# Minibinder design against a DUF6878 family protein

The target is a DUF6878 family protein from Roseobacteraceae.

Target sequence: MTSERHQRQPKGEVKATGTTEVIIPKAPDWAKINARWEAEREKTRERLRVVRAELLAALRALGVQEIEGQYDGYADSGNVQGIAVTPVGVTLGGLENRLEDFIWGMAHDLHPGFEINDGGEGALIWNVVEDRIDVAHAELYTARNEYSHEDI

Starting binder sequence: NKELRAILLIAFRILRILLRKLEEKLAKSTSPERKEELKQRISVVNYMMWKIYKQIKELKKASQ

Predicted complex (target, then binder):
Amino acid sequence: MTSERHQRQPKGEVKATGTTEVIIPKAPDWAKINARWEAEREKTRERLRVVRAELLAALRALGVQEIEGQYDGYADSGNVQGIAVTPVGVTLGGLENRLEDFIWGMAHDLHPGFEINDGGEGALIWNVVEDRIDVAHAELYTARNEYSHEDI
Amino acid sequence: NKELRAILLIAFRILRILLRKLEEKLAKSTSPERKEELKQRISVVNYMMWKIYKQIKELKKASQ
Repeated sequence: MTSERHQRQPKGEVKATGTTEVIIPKAPDWAKINARWEAEREKTRERLRVVRAELLAALRALGVQEIEGQYDGYADSGNVQGIAVTPVGVTLGGLENRLEDFIWGMAHDLHPGFEINDGGEGALIWNVVEDRIDVAHAELYTARNEYSHEDI
Repeated sequence: NKELRAILLIAFRILRILLRKLEEKLAKSTSPERKEELKQRISVVNYMMWKIYKQIKELKKASQ
């Protein structure tokens, strides 16, 4: 029924009466926060969808059958290392930079901020004929080797 | 400011660990109510990480 009054976490508010100030924290508006996150993701996906359609048409006009782009990032920096084109002999020309930006954008949408700290790496494979994209991604992290020494 | 950026990088790492733990709990959850609660927490953590991410990037640009 009406649960907000009994379940609300108070937000900070200050009563300036000149004697005692009481700060009552309020519960975060989780629904609004979720909507903001969803809106950010939707903006990104719409931009990528438009770019994808443009690149697909350009790649087909060049006779490209498949693209493979390898990427990596760490220490909050990264890029696409290179693009392999099938069939061999087709040149991308000025399209290469747009493809690199697109590949990075796709990887980053799937794994936002993956280049921060220990980073990540992966590959995007685009079957241009079927318009099918596959991404293989690895998140990197520092592991530890544990040792123990008994009765020394 | 290098010190602020270093603090944000640490915060980002901590939130990423939290995100992984929440995603693990979501995958193991069988209750629809529990799943919805976990999805909301995951969305909040992702939004916080995104705001921190943008600030990390802006501070990098300001350092030239």

All structures here are computer models of the binder with its target, and every binding outcome is a prediction drawn from them, not a measurement.

## The target helix around Ile33

The first mutant combines S43G and M48F in the binder's second helix. Ser43 rests against the target's Asn34, while Met48 has no steady partner. The modelled interface improves, and this becomes the best design so far. Gly43 only grazes Asn34 and Trp37, Phe48 packs against Ile33, and the binder's Gln40 now reaches the target's Trp30. Fuller coverage of this hydrophobic surface probably helps, though the two mutations cannot be credited separately.

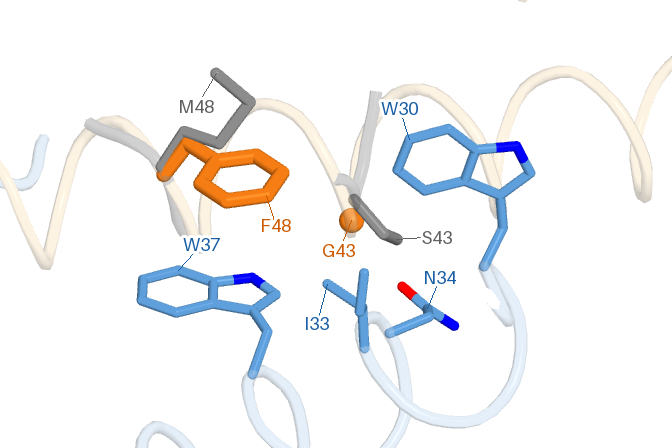
S43G and M48F beside the target's Trp30, Ile33, Asn34 and Trp37, with old side chains gray, new ones orange and target residues blue. Throughout, dashed lines are the polar contacts of just the one model drawn; the description keeps to bonds found in a majority of the models.

Y47R replaces a binder tyrosine that lies across the target's Ile33, Arg36 and Trp37. The modelled interface deteriorates. Arg47 touches the same residues and forms a salt bridge with the target's Glu40, but it also brings a positive charge close to Arg36, and the binder's Gln40 loses Trp30. Repulsion and the missing aromatic ring may outweigh the new charge pair.

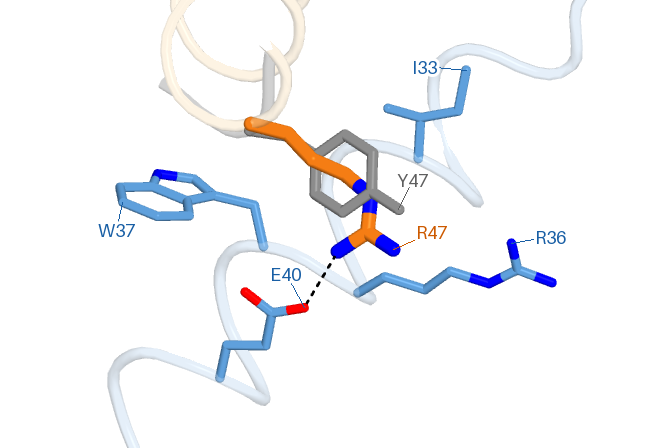
Y47R with the target's Ile33, Arg36, Trp37 and Glu40.

Pairing Y47R with F48G changes both the tyrosine on that patch and the phenylalanine against the target's Ile33. Again the modelled interface deteriorates. The binder has no reliable placement, so its new contacts cannot be read. Removing two neighboring rings plausibly leaves too little hydrophobic packing, and glycine may also loosen the helix.

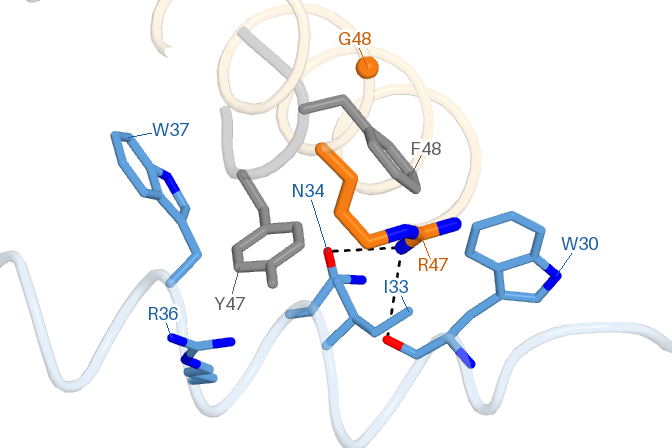
Y47R and F48G near the target's Trp30, Ile33, Asn34, Arg36 and Trp37.

## The target loops and the Trp37 patch

The next mutant carries L9F and Y53F. Leu9, in the binder's first helix, makes a backbone hydrogen bond with the target's Asn117. Tyr53, in the second, hydrogen-bonds to His108 and Glu115 and packs against both, as well as Gly113 and Ile116. The result is a deterioration of the modelled interface. Phe9 keeps the backbone bond and adds packing on Ala75, Asp76 and Asn117, but Phe53 lacks both hydrogen bonds, and the binder's Trp50 loses His108. The missing hydroxyl is a likely cause, although Y53F is not tested alone.

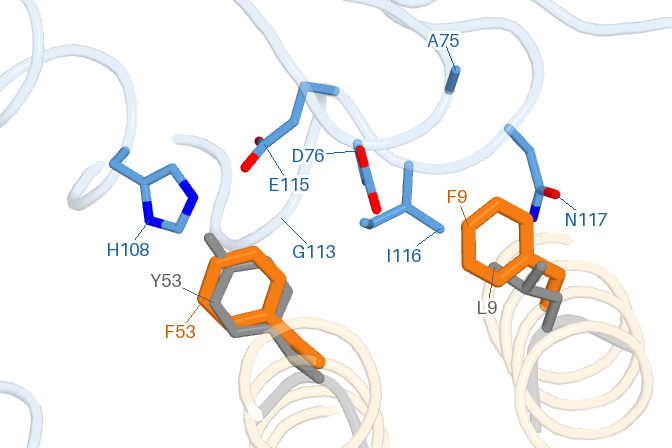
Y53F and L9F among the target's Ala75, Asp76, His108, Glu115, Ile116 and Asn117.

R13K and Y47T come together. Arg13 packs against the target's Asn117 and forms a salt bridge with Asp118, while Tyr47 covers Ile33, Arg36 and Trp37. Here the modelled interface deteriorates. Lys13 hardly reaches its partners, and Thr47 retains only Ile33. Threonine seems too short to span the patch, though either mutation could contribute.

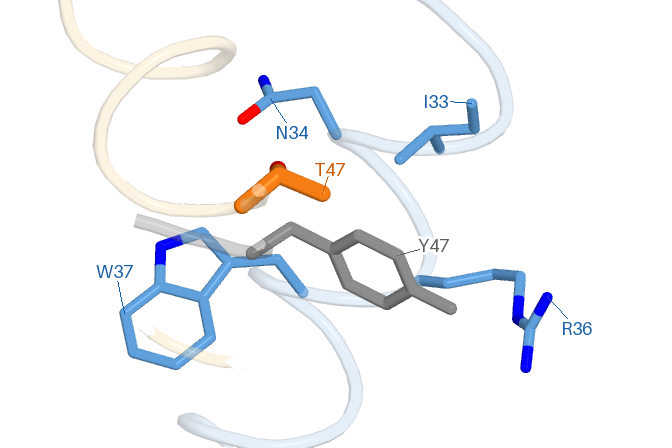
Y47T facing the target's Ile33, Asn34, Arg36 and Trp37.

Y53W and K60R alter the tyrosine bonded to the target's His108 and Glu115 and a lysine that hydrogen-bonds to the backbone of Asp76. The modelled interface deteriorates, and no dependable binding pose emerges. Tryptophan may be too bulky for this site and cannot reproduce the hydroxyl's geometry, but there are no trustworthy contacts to confirm this or to clear K60R.

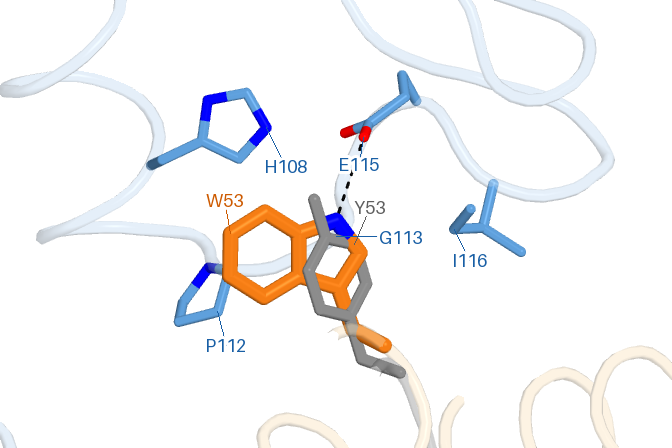
Y53W near the target's His108, Pro112, Gly113, Glu115 and Ile116.

R13E reverses the charge of the binder residue that lies against the target's Asn117 and pairs with Asp118. The modelled interface is essentially unchanged, so the mutation is not kept. Glu13 gives up the salt bridge and hydrogen-bonds to Asn117. Either that bond compensates or the original charge pair contributes little.

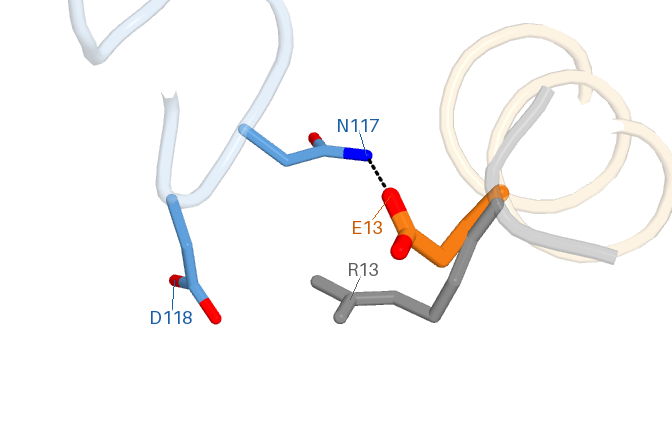
R13E beside the target's Asn117 and Asp118.

Y47F removes the hydroxyl from the binder's ring on the target's Ile33, Arg36 and Trp37. This makes little difference to the modelled interface, and Tyr47 stays. Phe47 packs against the same residues, which suggests that the ring does the work at this position.

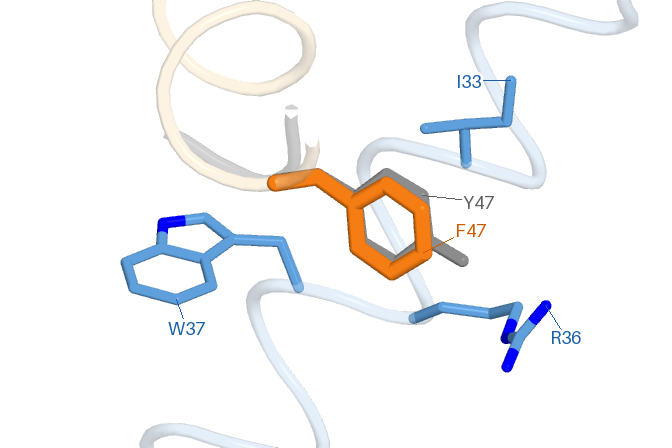
Y47F against the target's Ile33, Arg36 and Trp37.

## Around Asp76 and the binder's second helix

L9K replaces the binder leucine whose only steady contact is a backbone hydrogen bond with the target's Asn117. The modelled interface improves, and Lys9 joins Gly43 and Phe48 in the best design so far. The lysine keeps that bond, packs along Asp76 and Asn117, and forms a salt bridge with Asp76. A long, positive side chain appears to suit this acidic spot, even though the binder's Arg16 loses its bond to the Gly113 backbone.

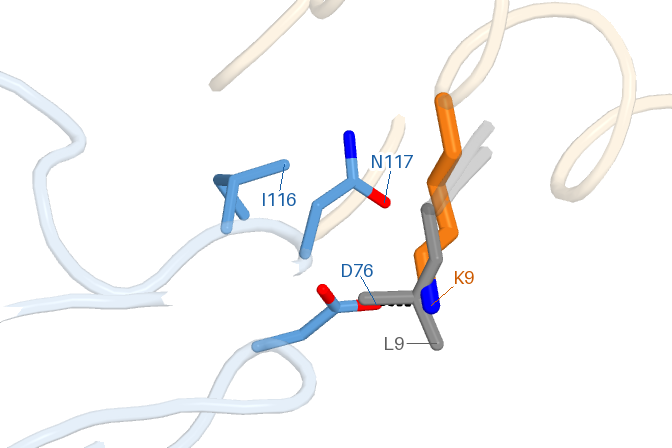
L9K with the target's Asp76, Ile116 and Asn117.

K9A and E58Q change that lysine, paired with the target's Asp76, and a binder glutamate with no lasting target contact. The modelled interface deteriorates sharply. Ala9 keeps only the backbone bond, Gln58 makes no steady contact, and the binder's Trp50 loses His108 and Pro112. The binder's Lys57 picks up Asp76 and its Arg16 regains Gly113, evidently without making up the difference. The losses at positions 9 and 50 probably account for much of the drop, though E58Q may have a part.

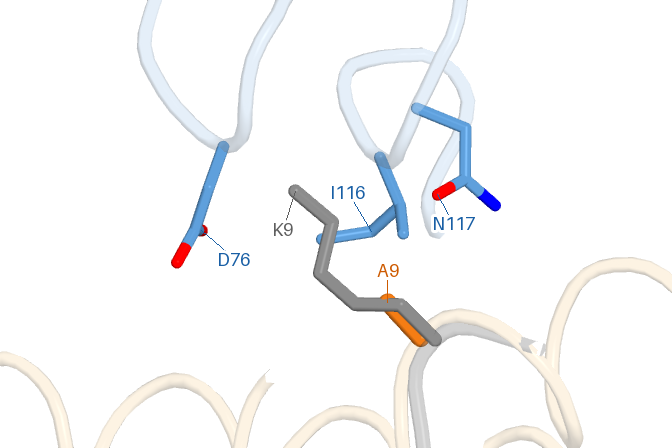
K9A beside the target's Asp76, Ile116 and Asn117.

K54H and Q55Y affect two binder residues that have no stable contact with the target. The modelled interface deteriorates. Neither new side chain finds a partner, while the binder's Phe48 loses Ile33 and its Trp50 loses His108 and Pro112. The helix may sit differently, but the contacts do not show why.

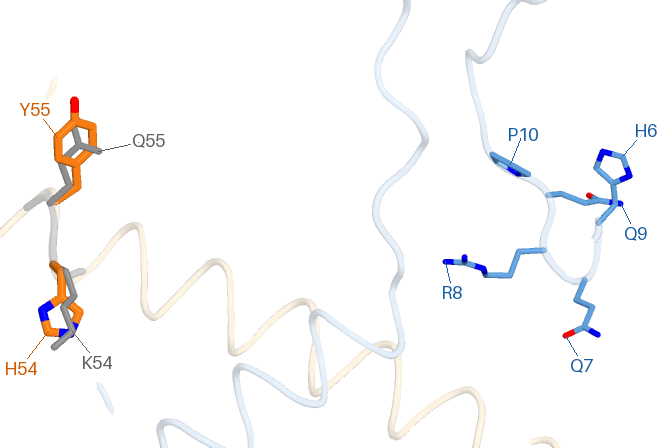
K54H and Q55Y with the target's His6, Gln7, Arg8, Gln9 and Pro10.

K57V removes a binder lysine that hydrogen-bonds to the backbone of the target's Asp76 and forms a salt bridge with Glu115. The modelled interface holds roughly steady, and the mutation is not adopted. Val57 makes no persistent contact, so the lysine's polar interactions seem dispensable, perhaps because they barely repay the cost of shedding water.

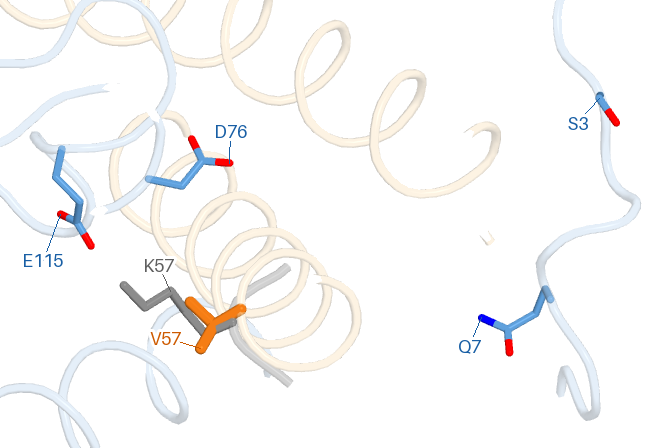
K57V with the target's Ser3, Gln7, Asp76 and Glu115.

K9Q puts a neutral side chain in place of the lysine that packs on the target's Asp76 and Asn117 and pairs with the aspartate. With this single mutation, the modelled interface deteriorates. Gln9 merely brushes the two residues. Polarity alone appears insufficient, supporting a role for lysine's charge and reach.

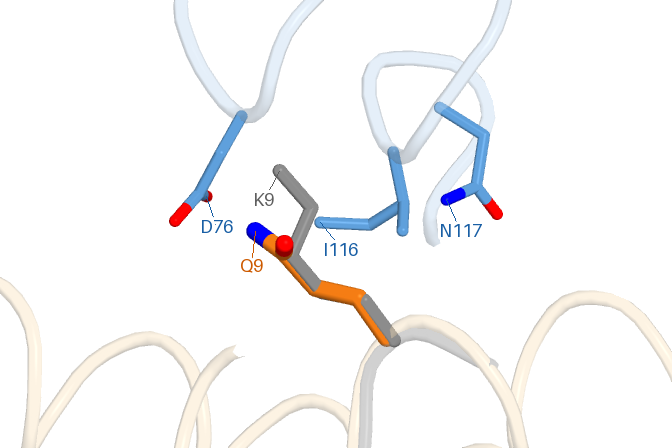
K9Q near the target's Asp76, Ile116 and Asn117.

Q55R, I56M and E58K form a triple mutant. Of the original binder residues, only Ile56 has a steady partner, the target's Ile116. The modelled interface deteriorates. Met56 keeps that packing, and Arg55 and Lys58 stay unengaged. On the other binder helix, Arg16 regains the Gly113 backbone but loses its salt bridge to Glu139. That loss may matter, although it cannot be traced to any one mutation.

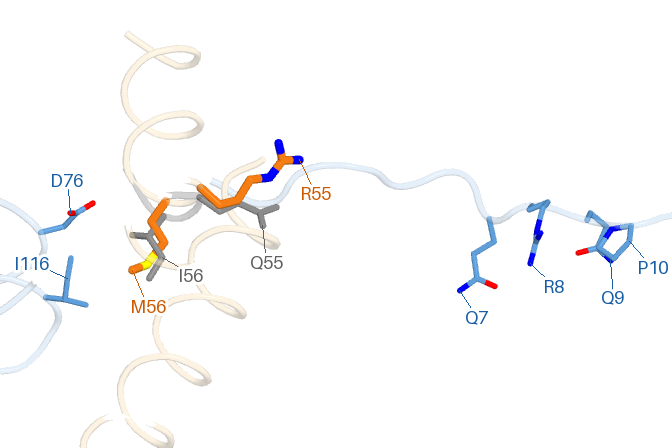
I56M and Q55R with the target's Gln7, Arg8, Gln9, Pro10, Asp76 and Ile116.

## The Trp30–Trp37 face and the loop around Ile116

Y47W enlarges the binder's ring on the target's Ile33, Arg36 and Trp37. The modelled interface improves, and Trp47 is carried into the best design so far. Its partners are the same as the tyrosine's, so no new contact explains the gain. The broader indole probably covers them more fully.

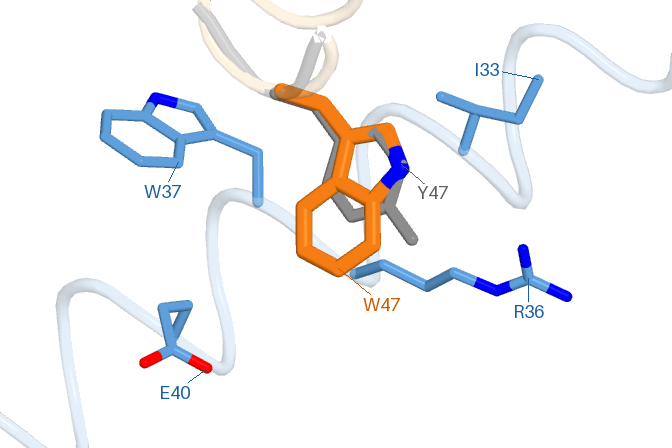
Y47W with the target's Ile33, Arg36, Trp37 and Glu40.

F12H, R13K and R20K all lie in the binder's first helix. Phe12 packs on the target's Gly113 and Ile116, Arg13 engages Asn117 and Asp118, and Arg20 pairs with Glu139. There is no clear change in the modelled interface, and none of the mutations is kept. His12 retains Ile116, Lys13 makes only glancing contact, and Lys20 preserves the salt bridge. This face seems fairly tolerant, which also points to Y47T as the likelier problem in the earlier R13K mutant.

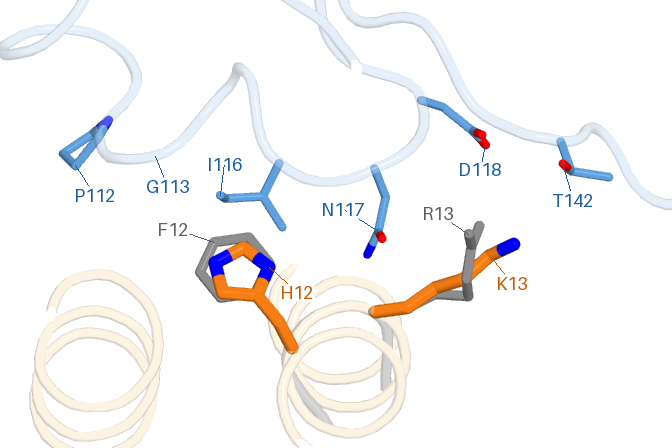
F12H and R13K near the target's Pro112, Gly113, Ile116, Asn117 and Asp118.

Q40V, N46M and K57M make the binder's second helix more hydrophobic. Gln40 rests on the target's Trp30, Asn46 on Trp37, and Lys57 bonds to Asp76 and Glu115. The modelled interface improves, and all three enter the best design so far. Val40 stays on Trp30, Met46 reaches Pro112 as well as Trp37, and Met57 trades the polar bonds for packing on Asp76. The binder's Arg16 also packs against Glu139. Nonpolar side chains plausibly suit the two tryptophans better than amides do, but the gain belongs to the set.

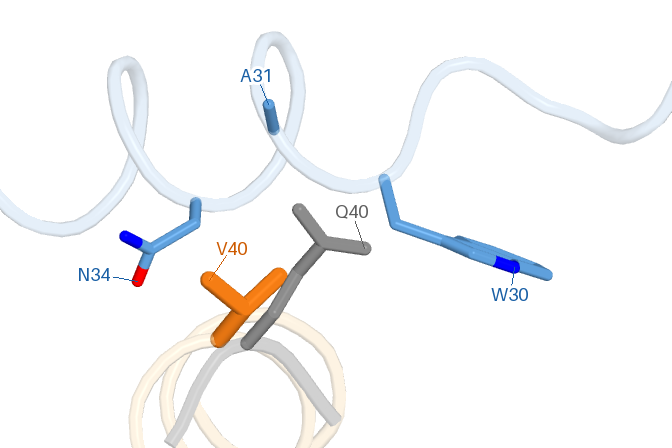
Q40V beside the target's Trp30, Ala31 and Asn34.

Another mutant combines F12H, P32K and W47Y. Phe12 lies on the target's Gly113 and Ile116, Pro32 has no steady partner, and Trp47 covers Ile33, Arg36 and Trp37. The modelled interface stays about level, so the best design so far stands. His12 keeps only Ile116, Lys32 remains unengaged, and Tyr47 retains the tryptophan's partners. The binder's Arg16 gains a bond to the Pro112 backbone while losing its Ile116 bond and its packing on Glu139. Tryptophan's advantage may depend on context or be masked by the other mutations.

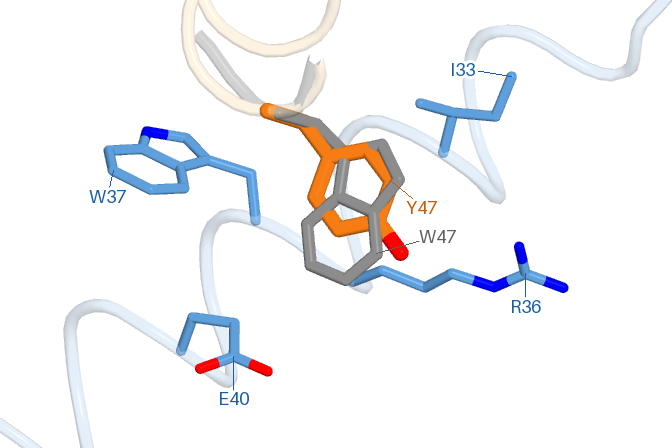
W47Y with the target's Ile33, Arg36, Trp37 and Glu40.

## The whole interface

The best design overall carries L9K, Q40V, S43G, N46M, Y47W, M48F and K57M. Its modelled interface is far better than the starting one and is predicted with confidence.

Final binder sequence: NKELRAILKIAFRILRILLRKLEEKLAKSTSPERKEELKVRIGVVMWFMWKIYKQIMELKKASQ

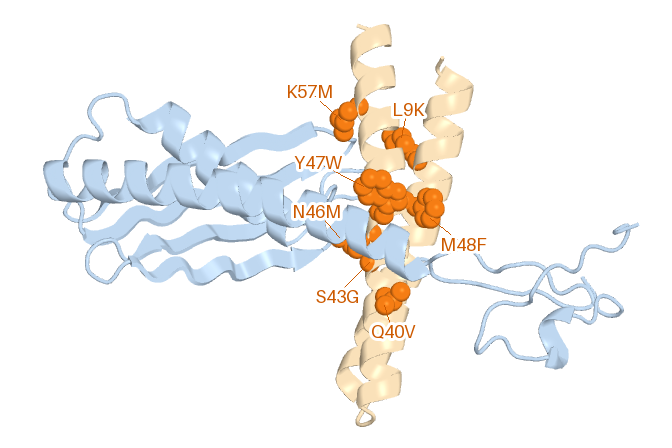
The final complex, with the target pale blue, the binder pale orange and side chains that differ from the start as orange spheres.

Against the target's Trp30, Ile33 and Trp37, the predictions favor broad hydrophobic coverage. Binder position 47 prefers an aromatic ring, with tryptophan ahead when tested alone. Val40, Val44, Met46 and Phe48 surround it, although their individual contributions are not isolated. The binder's Trp50 links Trp37 to His108 and Pro112, and several poorer mutants lose part of that packing.

Along the target's loops, the predictions favor lysine at binder position 9, paired with Asp76, and appear to favor tyrosine at 53, bonded to His108 and Glu115. The best design also pairs its Arg5 with Asp76 and its Arg16 and Arg20 with Glu139, while Phe12 and Ile56 pack on the target's Ile116. Binder positions 13 and 57 tolerate losing their salt bridges.

The predictions argue against a positive charge or a short side chain at binder position 47, against trading Lys9 for a neutral residue, and, less certainly, against replacing Tyr53. Binder positions 54, 55 and 58 also call for caution: they have no steady target contact, yet every mutant that changes them has a poorer modelled interface.